The target is the malonate decarboxylase acyl carrier protein of Malonomonas rubra.

Target sequence: MEGMLNELNFKFKSENPVDVVLPKHHYGVVGSGDLEVLLKKHELEGAVEIRVVSPVRGFDHVWEKVLEKVISDAEVGNVAIEINDNNATPVVVALRLAQALSEAKSAEQSVN

Starting antibody Fv, numbered sequentially along each chain: VH: QVQLQQSGPRLVRPSQTLSLTCAISGDSVSSSFTAWSWIRQSPSRGLEWLGRTIKISSWLDDYAVSVKSRITVNPDTSRNQFTLQLNSVTPEDTALYYCAREVFDKDSPNQPIDYWGQGTLVTVSS VL: QSALTQPASVSGSPGQSITISCTGTSSDVIYLNYVSWYQQHPDKAPKVLLYEVSKRPSGVSSRFSGSKSGNTASLTISGLQAEDQADYHCSSIGGDNSSVFGGGTKLTVL

Modelled complex:
């Protein structure tokens, strides 16, 4: 599908997942070299589902490695995550997602 | 100001492990939004990035495909340094090795290498 | 491993402007928004001149400027001076998050 973005879907489950506090959380903007993250609390039997829309192809294994590490480190569950990527590097992905999850786990973030 | 000071052997025999150390002053190896990397330079291949480590929640490592099976970059927070280990070296690993800092801005996605160590010329020879 | 192509050498006379190109291949994912340029004098470590295509760190002369068009980034040095004689390297980020360097360009000031 030329001219269209690539879509990737992942599902991870941590050993002892903790729910996020915020029912919804939006982080970032889709600027060049960056990404936008939307988190939605969702009943997933402790799992995390991640949908990525990106112009980049052929690096699914890199996305999976980075996303799995961030989710495992955060120890979260029952969240659906949408990522709109505009050519972010995997390190930027990791930094932004970790930041978004940290904010979603804090009761104090949603109205700041 | 940030300074990176390298140490390690200058001669390593084939099949051995190359180990280099980079001591950091003026910054912390665990600083947010910084990555710590190794780069080597040879006449035949020019500058060649080898790998990096960065503290996010835990450490995230990235390695060049050409050395991925043989390389480890290890942070040492207690000594404020990081090391390169490159296993099973051959004469093709002869190069000038640099440690370096890559910076990321929390508000923008830049990744320049803004500080470099002094360089260590490592020869791999019998 | 040259996913980024640079001319091997360029030359110019004092006071002139010169441009060094850095071209990515269309077969690799290269994040051209992360192009950086490094200056390296003999027996010295490289020093960053530009990052994010055109951003200049504090302390770097405004004689150094950068741009990109398509798959090509360019470093321009205006008002060429003898001390600009050095090797110049471009770099960017690959889709696997590796850093990639060009082959380097030797600048001779005539």

All structures and binding outcomes here are computed predictions, not measurements.

## Variant 1

Q: In CDR-H2, VH S57 rests against target D73 and VH L60 against target K69; in CDR-H3, VH S108 grazes target R96. Would VH S57->H/L60->Q/S108->E make the binder better?

A: Probably not; it looks far worse. No reliable pose emerges, so contacts cannot explain why.

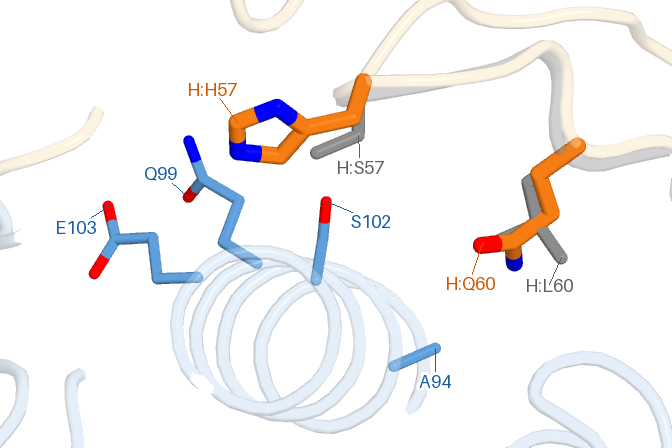
VH S57->H/L60->Q with target A94, Q99 and E103; old side chains are gray, new ones orange and target residues blue. In every panel, a dashed line is a polar contact in that particular model; the description keeps to bonds found in a majority of the models.

## Variant 2

Q: The VH K106 backbone hydrogen-bonds to target R96, VH P109 lies against target G33 and V92, and VL G94 has no lasting contact. With VH K106->D/P109->S and VL G94->T, would binding suffer?

A: Yes, predicted binding suffers badly. The pose is too uncertain to single out a cause.

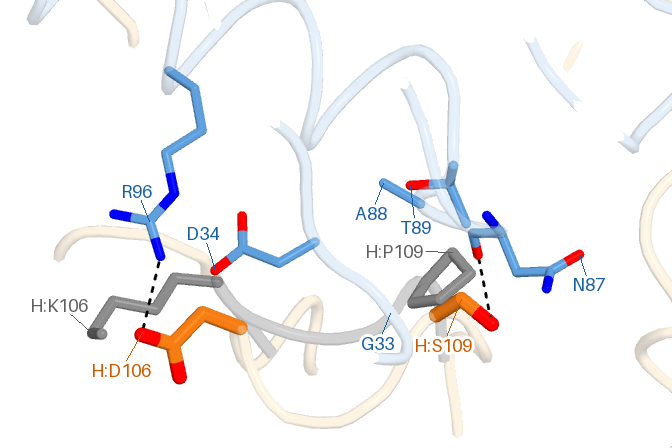
VH K106->D/P109->S with target G33, T89 and R96.

## Variant 3

Q: VH I56 touches target A94 and L95, and VH L60 target K69. VL Y31 covers target V56, N87 and T89, while VL G95 skims target F59, V62 and P90. Does VH I56->W/L60->Q with VL Y31->H/G95->L give better affinity?

A: No, predicted affinity is far poorer, with no dependable pose. The two enlarged side chains may crowd the interface.

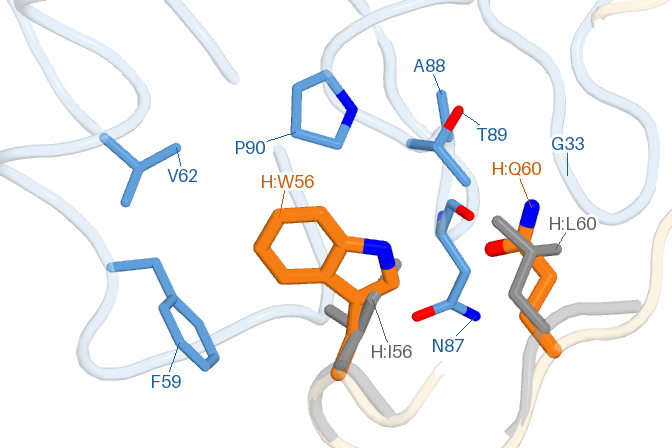
VH I56->W/L60->Q with target F59, V62 and P90, the old binder overlaid on the new pose.

## Variant 4

Q: VH S58 hydrogen-bonds to target K69 and D73, VH D107 brushes target R96, and VL D96 meets target F59. Does VH S58->W/D107->W with VL D96->F enhance binding?

A: No, it sharply reduces predicted binding. The pose is unresolved, but bulky tryptophan probably cannot reproduce serine's bonds to the charged pair.

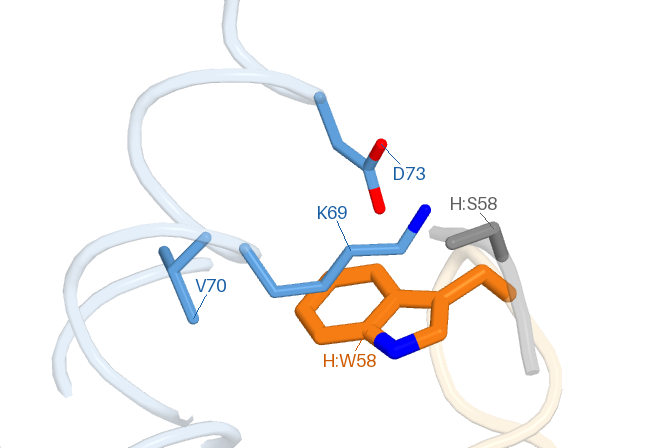
VH S58->W with target K69, V70 and D73.

## Variant 5

Q: VH S58 bonds to that same pair. VL Y31, Y34 and I93 surround target T89, with VL Y34 also bonding to the target G33 backbone. Would VH S58->D with VL Y31->I/Y34->Q/I93->S improve the binder?

A: Probably not; it looks worse. No trustworthy pose results. Aspartate may repel target D73, and the smaller VL residues may leave target T89 uncovered.

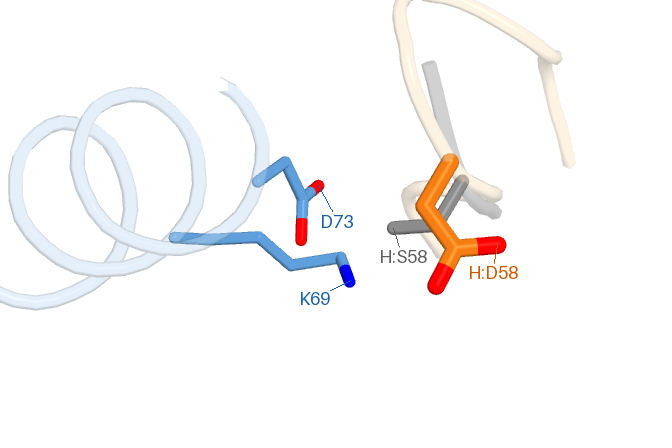
VH S58->D with target K69 and D73.

## Variant 6

Q: VH L60 contacts target K69, and VH K106 target R96. In CDR-L3, VL G95 skims target P90 and VL N97 rests on it. With VH L60->Y/K106->Q and VL G95->W/N97->W, would binding suffer?

A: Yes, binding is expected to suffer. Both tryptophans reach target F59, and the tyrosine adds target V66, V91 and A94. However, hydrogen bonds vanish between VH S58 and target K69, and between VH Q111 and target T89. Extra bulk may disturb the polar fit.

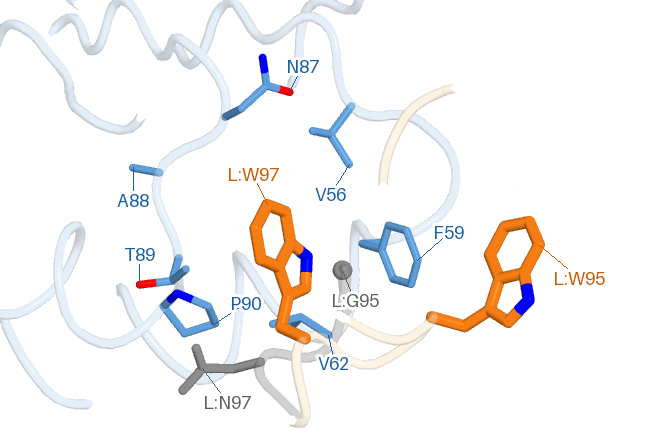
VL G95->W/N97->W with target F59, V62 and P90.

## Variant 7

Q: VH S108 grazes target R96, VH P109 touches target G33 and V92, and VL Y34 engages target G33 and T89. Does VH S108->W/P109->M with VL Y34->F give better affinity?

A: No, predicted affinity is about equal. Methionine meets target S32, A88 and V92, phenylalanine covers target N87 through T89, and tryptophan finds no stable partner. A new salt bridge from VH D62 to target K65 may help offset lost hydrogen bonds.

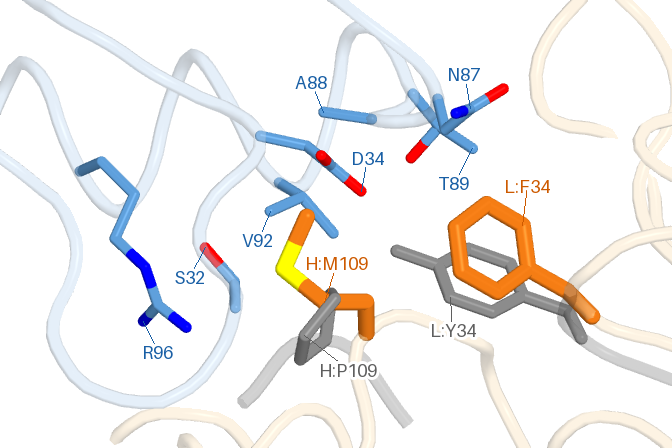
VH P109->M and VL Y34->F with target S32, A88, T89 and V92.

## Variant 8

Q: VH D105 lightly touches target R96, to which the VH K106 backbone bonds. Does VH D105->S/K106->R enhance binding?

A: No, modelled binding is essentially unaltered. Arginine keeps the backbone bond, which needs no particular side chain, but brings positive charge near target R96. Gains and losses elsewhere seem to cancel.

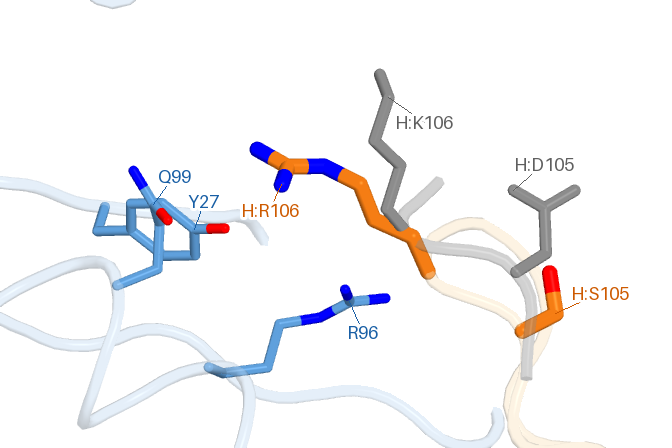
VH D105->S/K106->R with target Y27, R96 and Q99.

## Variant 9

Q: VH F33, in CDR-H1, leans on target L95, and VH P109 on target G33 and V92. Would VH F33->D/P109->S make the binder better?

A: Probably, yes, though only slightly. Aspartate gives up the target L95 contact, but serine keeps target V92 and hydrogen-bonds to the target T89 backbone. Proline cannot donate such a bond, which may explain the gain. This variant replaces the starting design as the current lead.

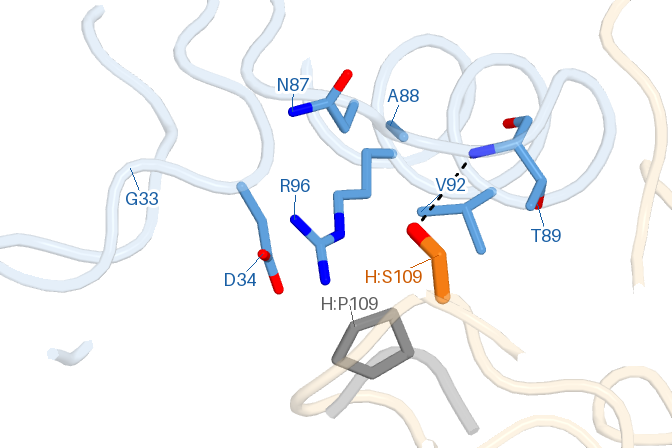
VH P109->S with target G33, T89 and V92.

## Variant 10

Q: In CDR-H3, VH F104 sits on target V91 and L95, and VH Q111 hydrogen-bonds to target T89. With VH F104->V/Q111->S, would binding suffer?

A: Yes, predicted binding suffers severely, and the pose becomes unreliable. Both replacements may be too short to reach their partners.

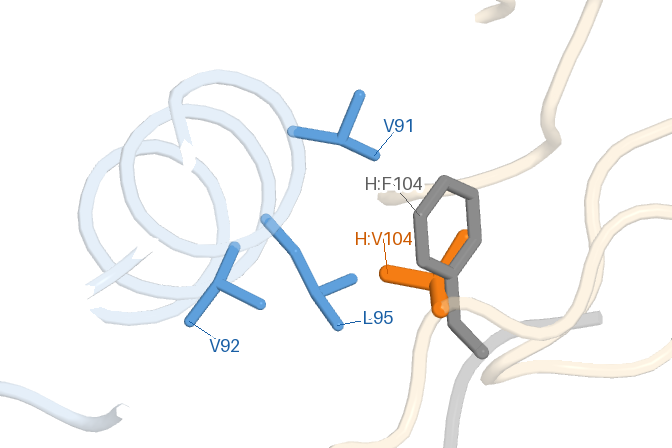
VH F104->V with target V91, V92 and L95.

## Variant 11

Q: VH D105 has no stable partner. VL Y34 touches target T89 and now bonds to the target N87 backbone; VL N97 meets target P90 and V91. Does VH D105->S with VL Y34->H/N97->S give better affinity than the current lead has?

A: Yes, far better predicted affinity, and all three changes carry forward. Histidine keeps tyrosine's contacts and adds target G33, while VL S97 stays on target P90. Smaller residues may fit more comfortably here, though the contacts hardly explain so large a gain.

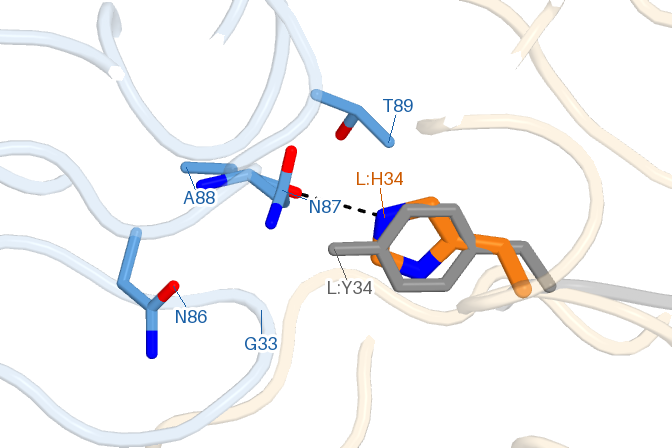
VL Y34->H with target G33, N87 and T89.

## Variant 12

Q: VH F104 covers target V91 and L95, VL I30 touches target V56, and VL S97 target P90; VL V29 now lacks a consistent contact. Does VH F104->I with VL V29->I/I30->G/S97->N enhance binding?

A: No, it greatly reduces predicted binding, leaving no credible pose. Losing the aromatic ring and restoring asparagine are both plausible causes.

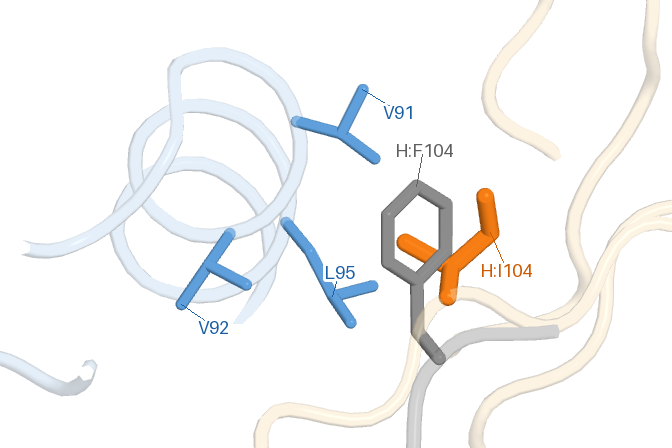
VH F104->I with target V91, V92 and L95.

## Variant 13

Q: VH S109 now rests on target G33, VL I30 on target V56 and VL S97 on target P90; VL G94 has no regular partner. Would VH S109->T with VL I30->Q/G94->E/S97->F improve the binder?

A: Probably not; it looks far worse. Threonine and glutamine bond to the backbones of target G33 and R57 respectively, phenylalanine spans target T89 through V91, and glutamate stays unengaged. These contacts do not explain the drop; replacing glycine may strain CDR-L3.

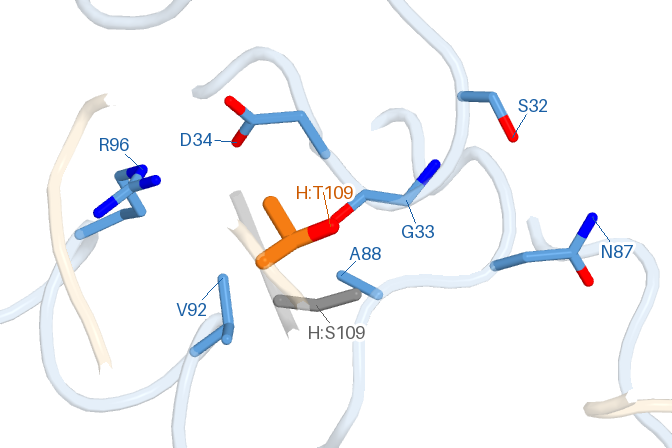
VH S109->T with target G33, D34 and V92.

## Variant 14

Q: VL I30, in CDR-L1, touches target V56, while VH S30, VH V103 and VL L32 make no persistent contact. With VH S30->T/V103->L and VL I30->G/L32->Y, would binding suffer?

A: No, predicted binding actually improves, and all four changes join the current lead. Of the new residues, only tyrosine engages, lying across target N87, A88 and T89. VL S27 also reaches target F59, and the VL Y31 backbone bonds to target N87. The broad ring plausibly helps, perhaps with glycine letting the loop adjust, but neither is tested alone.

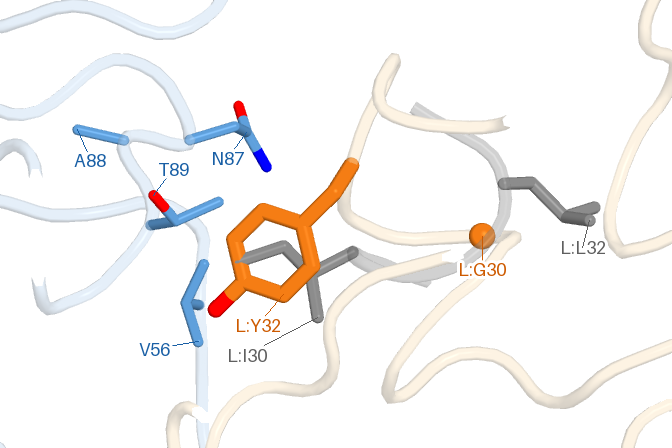
VL I30->G/L32->Y with target V56, N87, A88 and T89.

## Variant 15

Q: VH K106 grazes target R96, VL V29 is unengaged, VL Y31 lies on target P55 and V56, and VL I93 on target T89. Does VH K106->R with VL V29->I/Y31->Q/I93->V give better affinity?

A: No, predicted affinity is poorer. Arginine forms a salt bridge with target D34 but nears the positive target R96. Glutamine trades target P55 for a bond to the target R57 backbone. Losing VH contacts with target D73 and K65 may outweigh the gains.

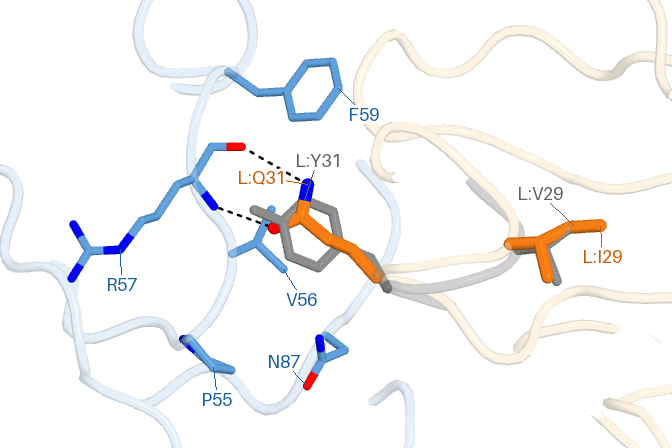
VL V29->I/Y31->Q with target P55, V56 and R57.

## Variant 16

Q: VH D33 skims target L95, the VH W59 backbone bonds to target K69, VH Q111 now lacks a firm contact, and VL S97 touches target P90. Does VH D33->F/W59->F/Q111->L with VL S97->G enhance binding?

A: No, computed binding falls steeply. With the pose in doubt, the cause is unclear; tryptophan might support the shape of CDR-H2.

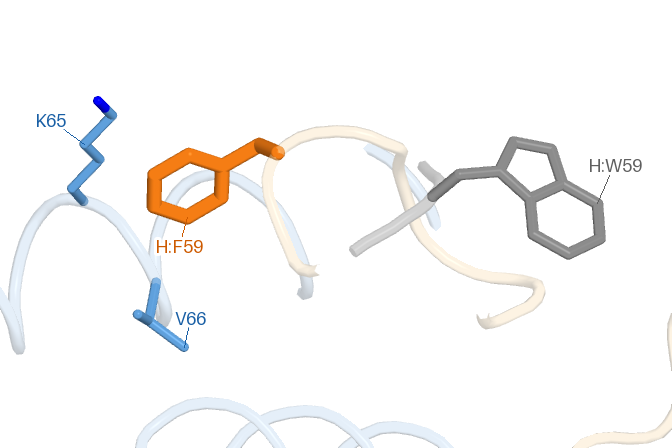
VH W59->F with target K65 and V66.

## Variant 17

Q: VH Q111 is unengaged, VL I93 meets target T89, and VL G95 brushes target F59, V62 and P90. Would VH Q111->E with VL I93->V/G95->I make the binder better?

A: Probably not; it looks far worse. Glutamate bonds to target T89 and isoleucine reaches target F59, but valine nearly loses target T89. The VH D62 salt bridge and VL S27 contact disappear, suggesting that the binder shifts unfavorably.

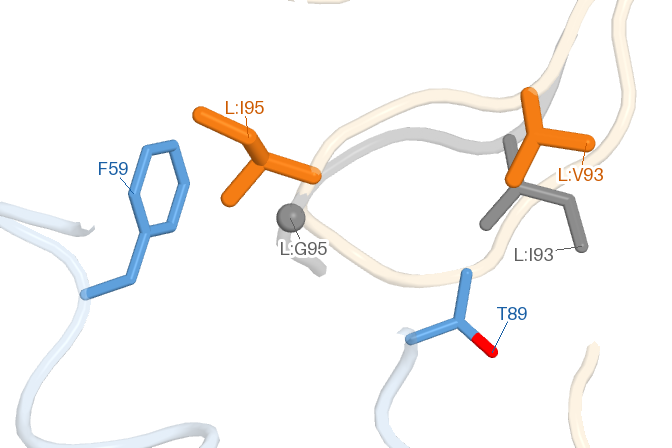
VL I93->V/G95->I with target F59 and T89.

## Variant 18

Q: VH S58 hydrogen-bonds to target K69 and D73, VH L60 lies along target K69, and VH K106 grazes target R96. With VH S58->N/L60->Y/K106->W, would binding suffer?

A: Yes, modelled binding suffers. Tyrosine adds target V66 and A94, and tryptophan meets target G28 and R96. But asparagine loses serine's hydrogen bonds, and the VH D62 salt bridge breaks. Added packing apparently fails to repay those losses.

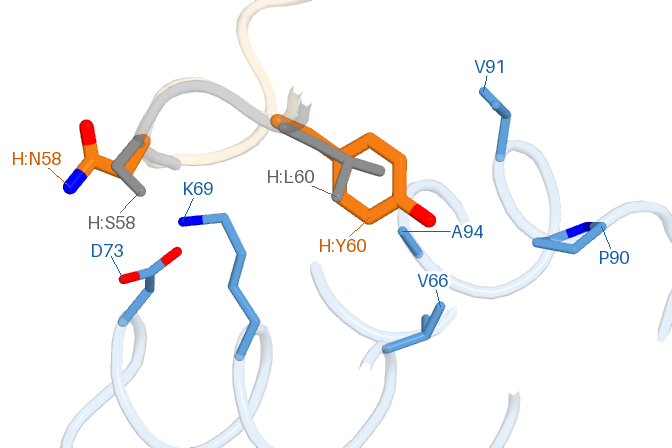
VH S58->N/L60->Y with target V66, K69, D73 and A94.

## What the target wants

The best design is variant 14, predicted to bind far better than the start. It carries VH S30->T/F33->D/V103->L/D105->S/P109->S and VL I30->G/L32->Y/Y34->H/N97->S.

Its sequence: VH: QVQLQQSGPRLVRPSQTLSLTCAISGDSVTSSDTAWSWIRQSPSRGLEWLGRTIKISSWLDDYAVSVKSRITVNPDTSRNQFTLQLNSVTPEDTALYYCARELFSKDSSNQPIDYWGQGTLVTVSS VL: QSALTQPASVSGSPGQSITISCTGTSSDVGYYNHVSWYQQHPDKAPKVLLYEVSKRPSGVSSRFSGSKSGNTASLTISGLQAEDQADYHCSSIGGDSSSVFGGGTKLTVL

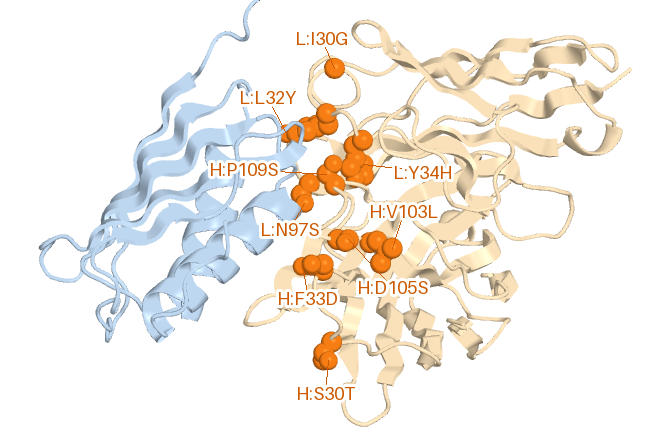
The whole final complex, with the target pale blue, the binder pale orange and changed side chains as orange spheres.

Every variant combines changes, so preferences at single positions are inferences. Along the target's charged helix, the predictions favor a small hydroxyl at VH S58 for target K69 and D73, leucine at VH L60, and the framework acid VH D62 opposite target K65. On the target's hydrophobic V91, A94 and L95 patch, they favor nonpolar VH I54 and I56 and aromatic VH F104.

Against the target loops bearing P55, V56 and N87 through T89, they favor tyrosines at VL 31 and 32 and isoleucine at VL 93, with histidine nearby at VL 34. Polar VL N33 bonds to target S32, while small VL G95 and S97 appear to suit the space beside target P90.

The predictions argue against enlarging CDR-L3 residues, replacing VH S58, or removing the rings of VH F104 and VL Y31. Extra contacts do not reliably help when established hydrogen bonds and salt bridges are lost.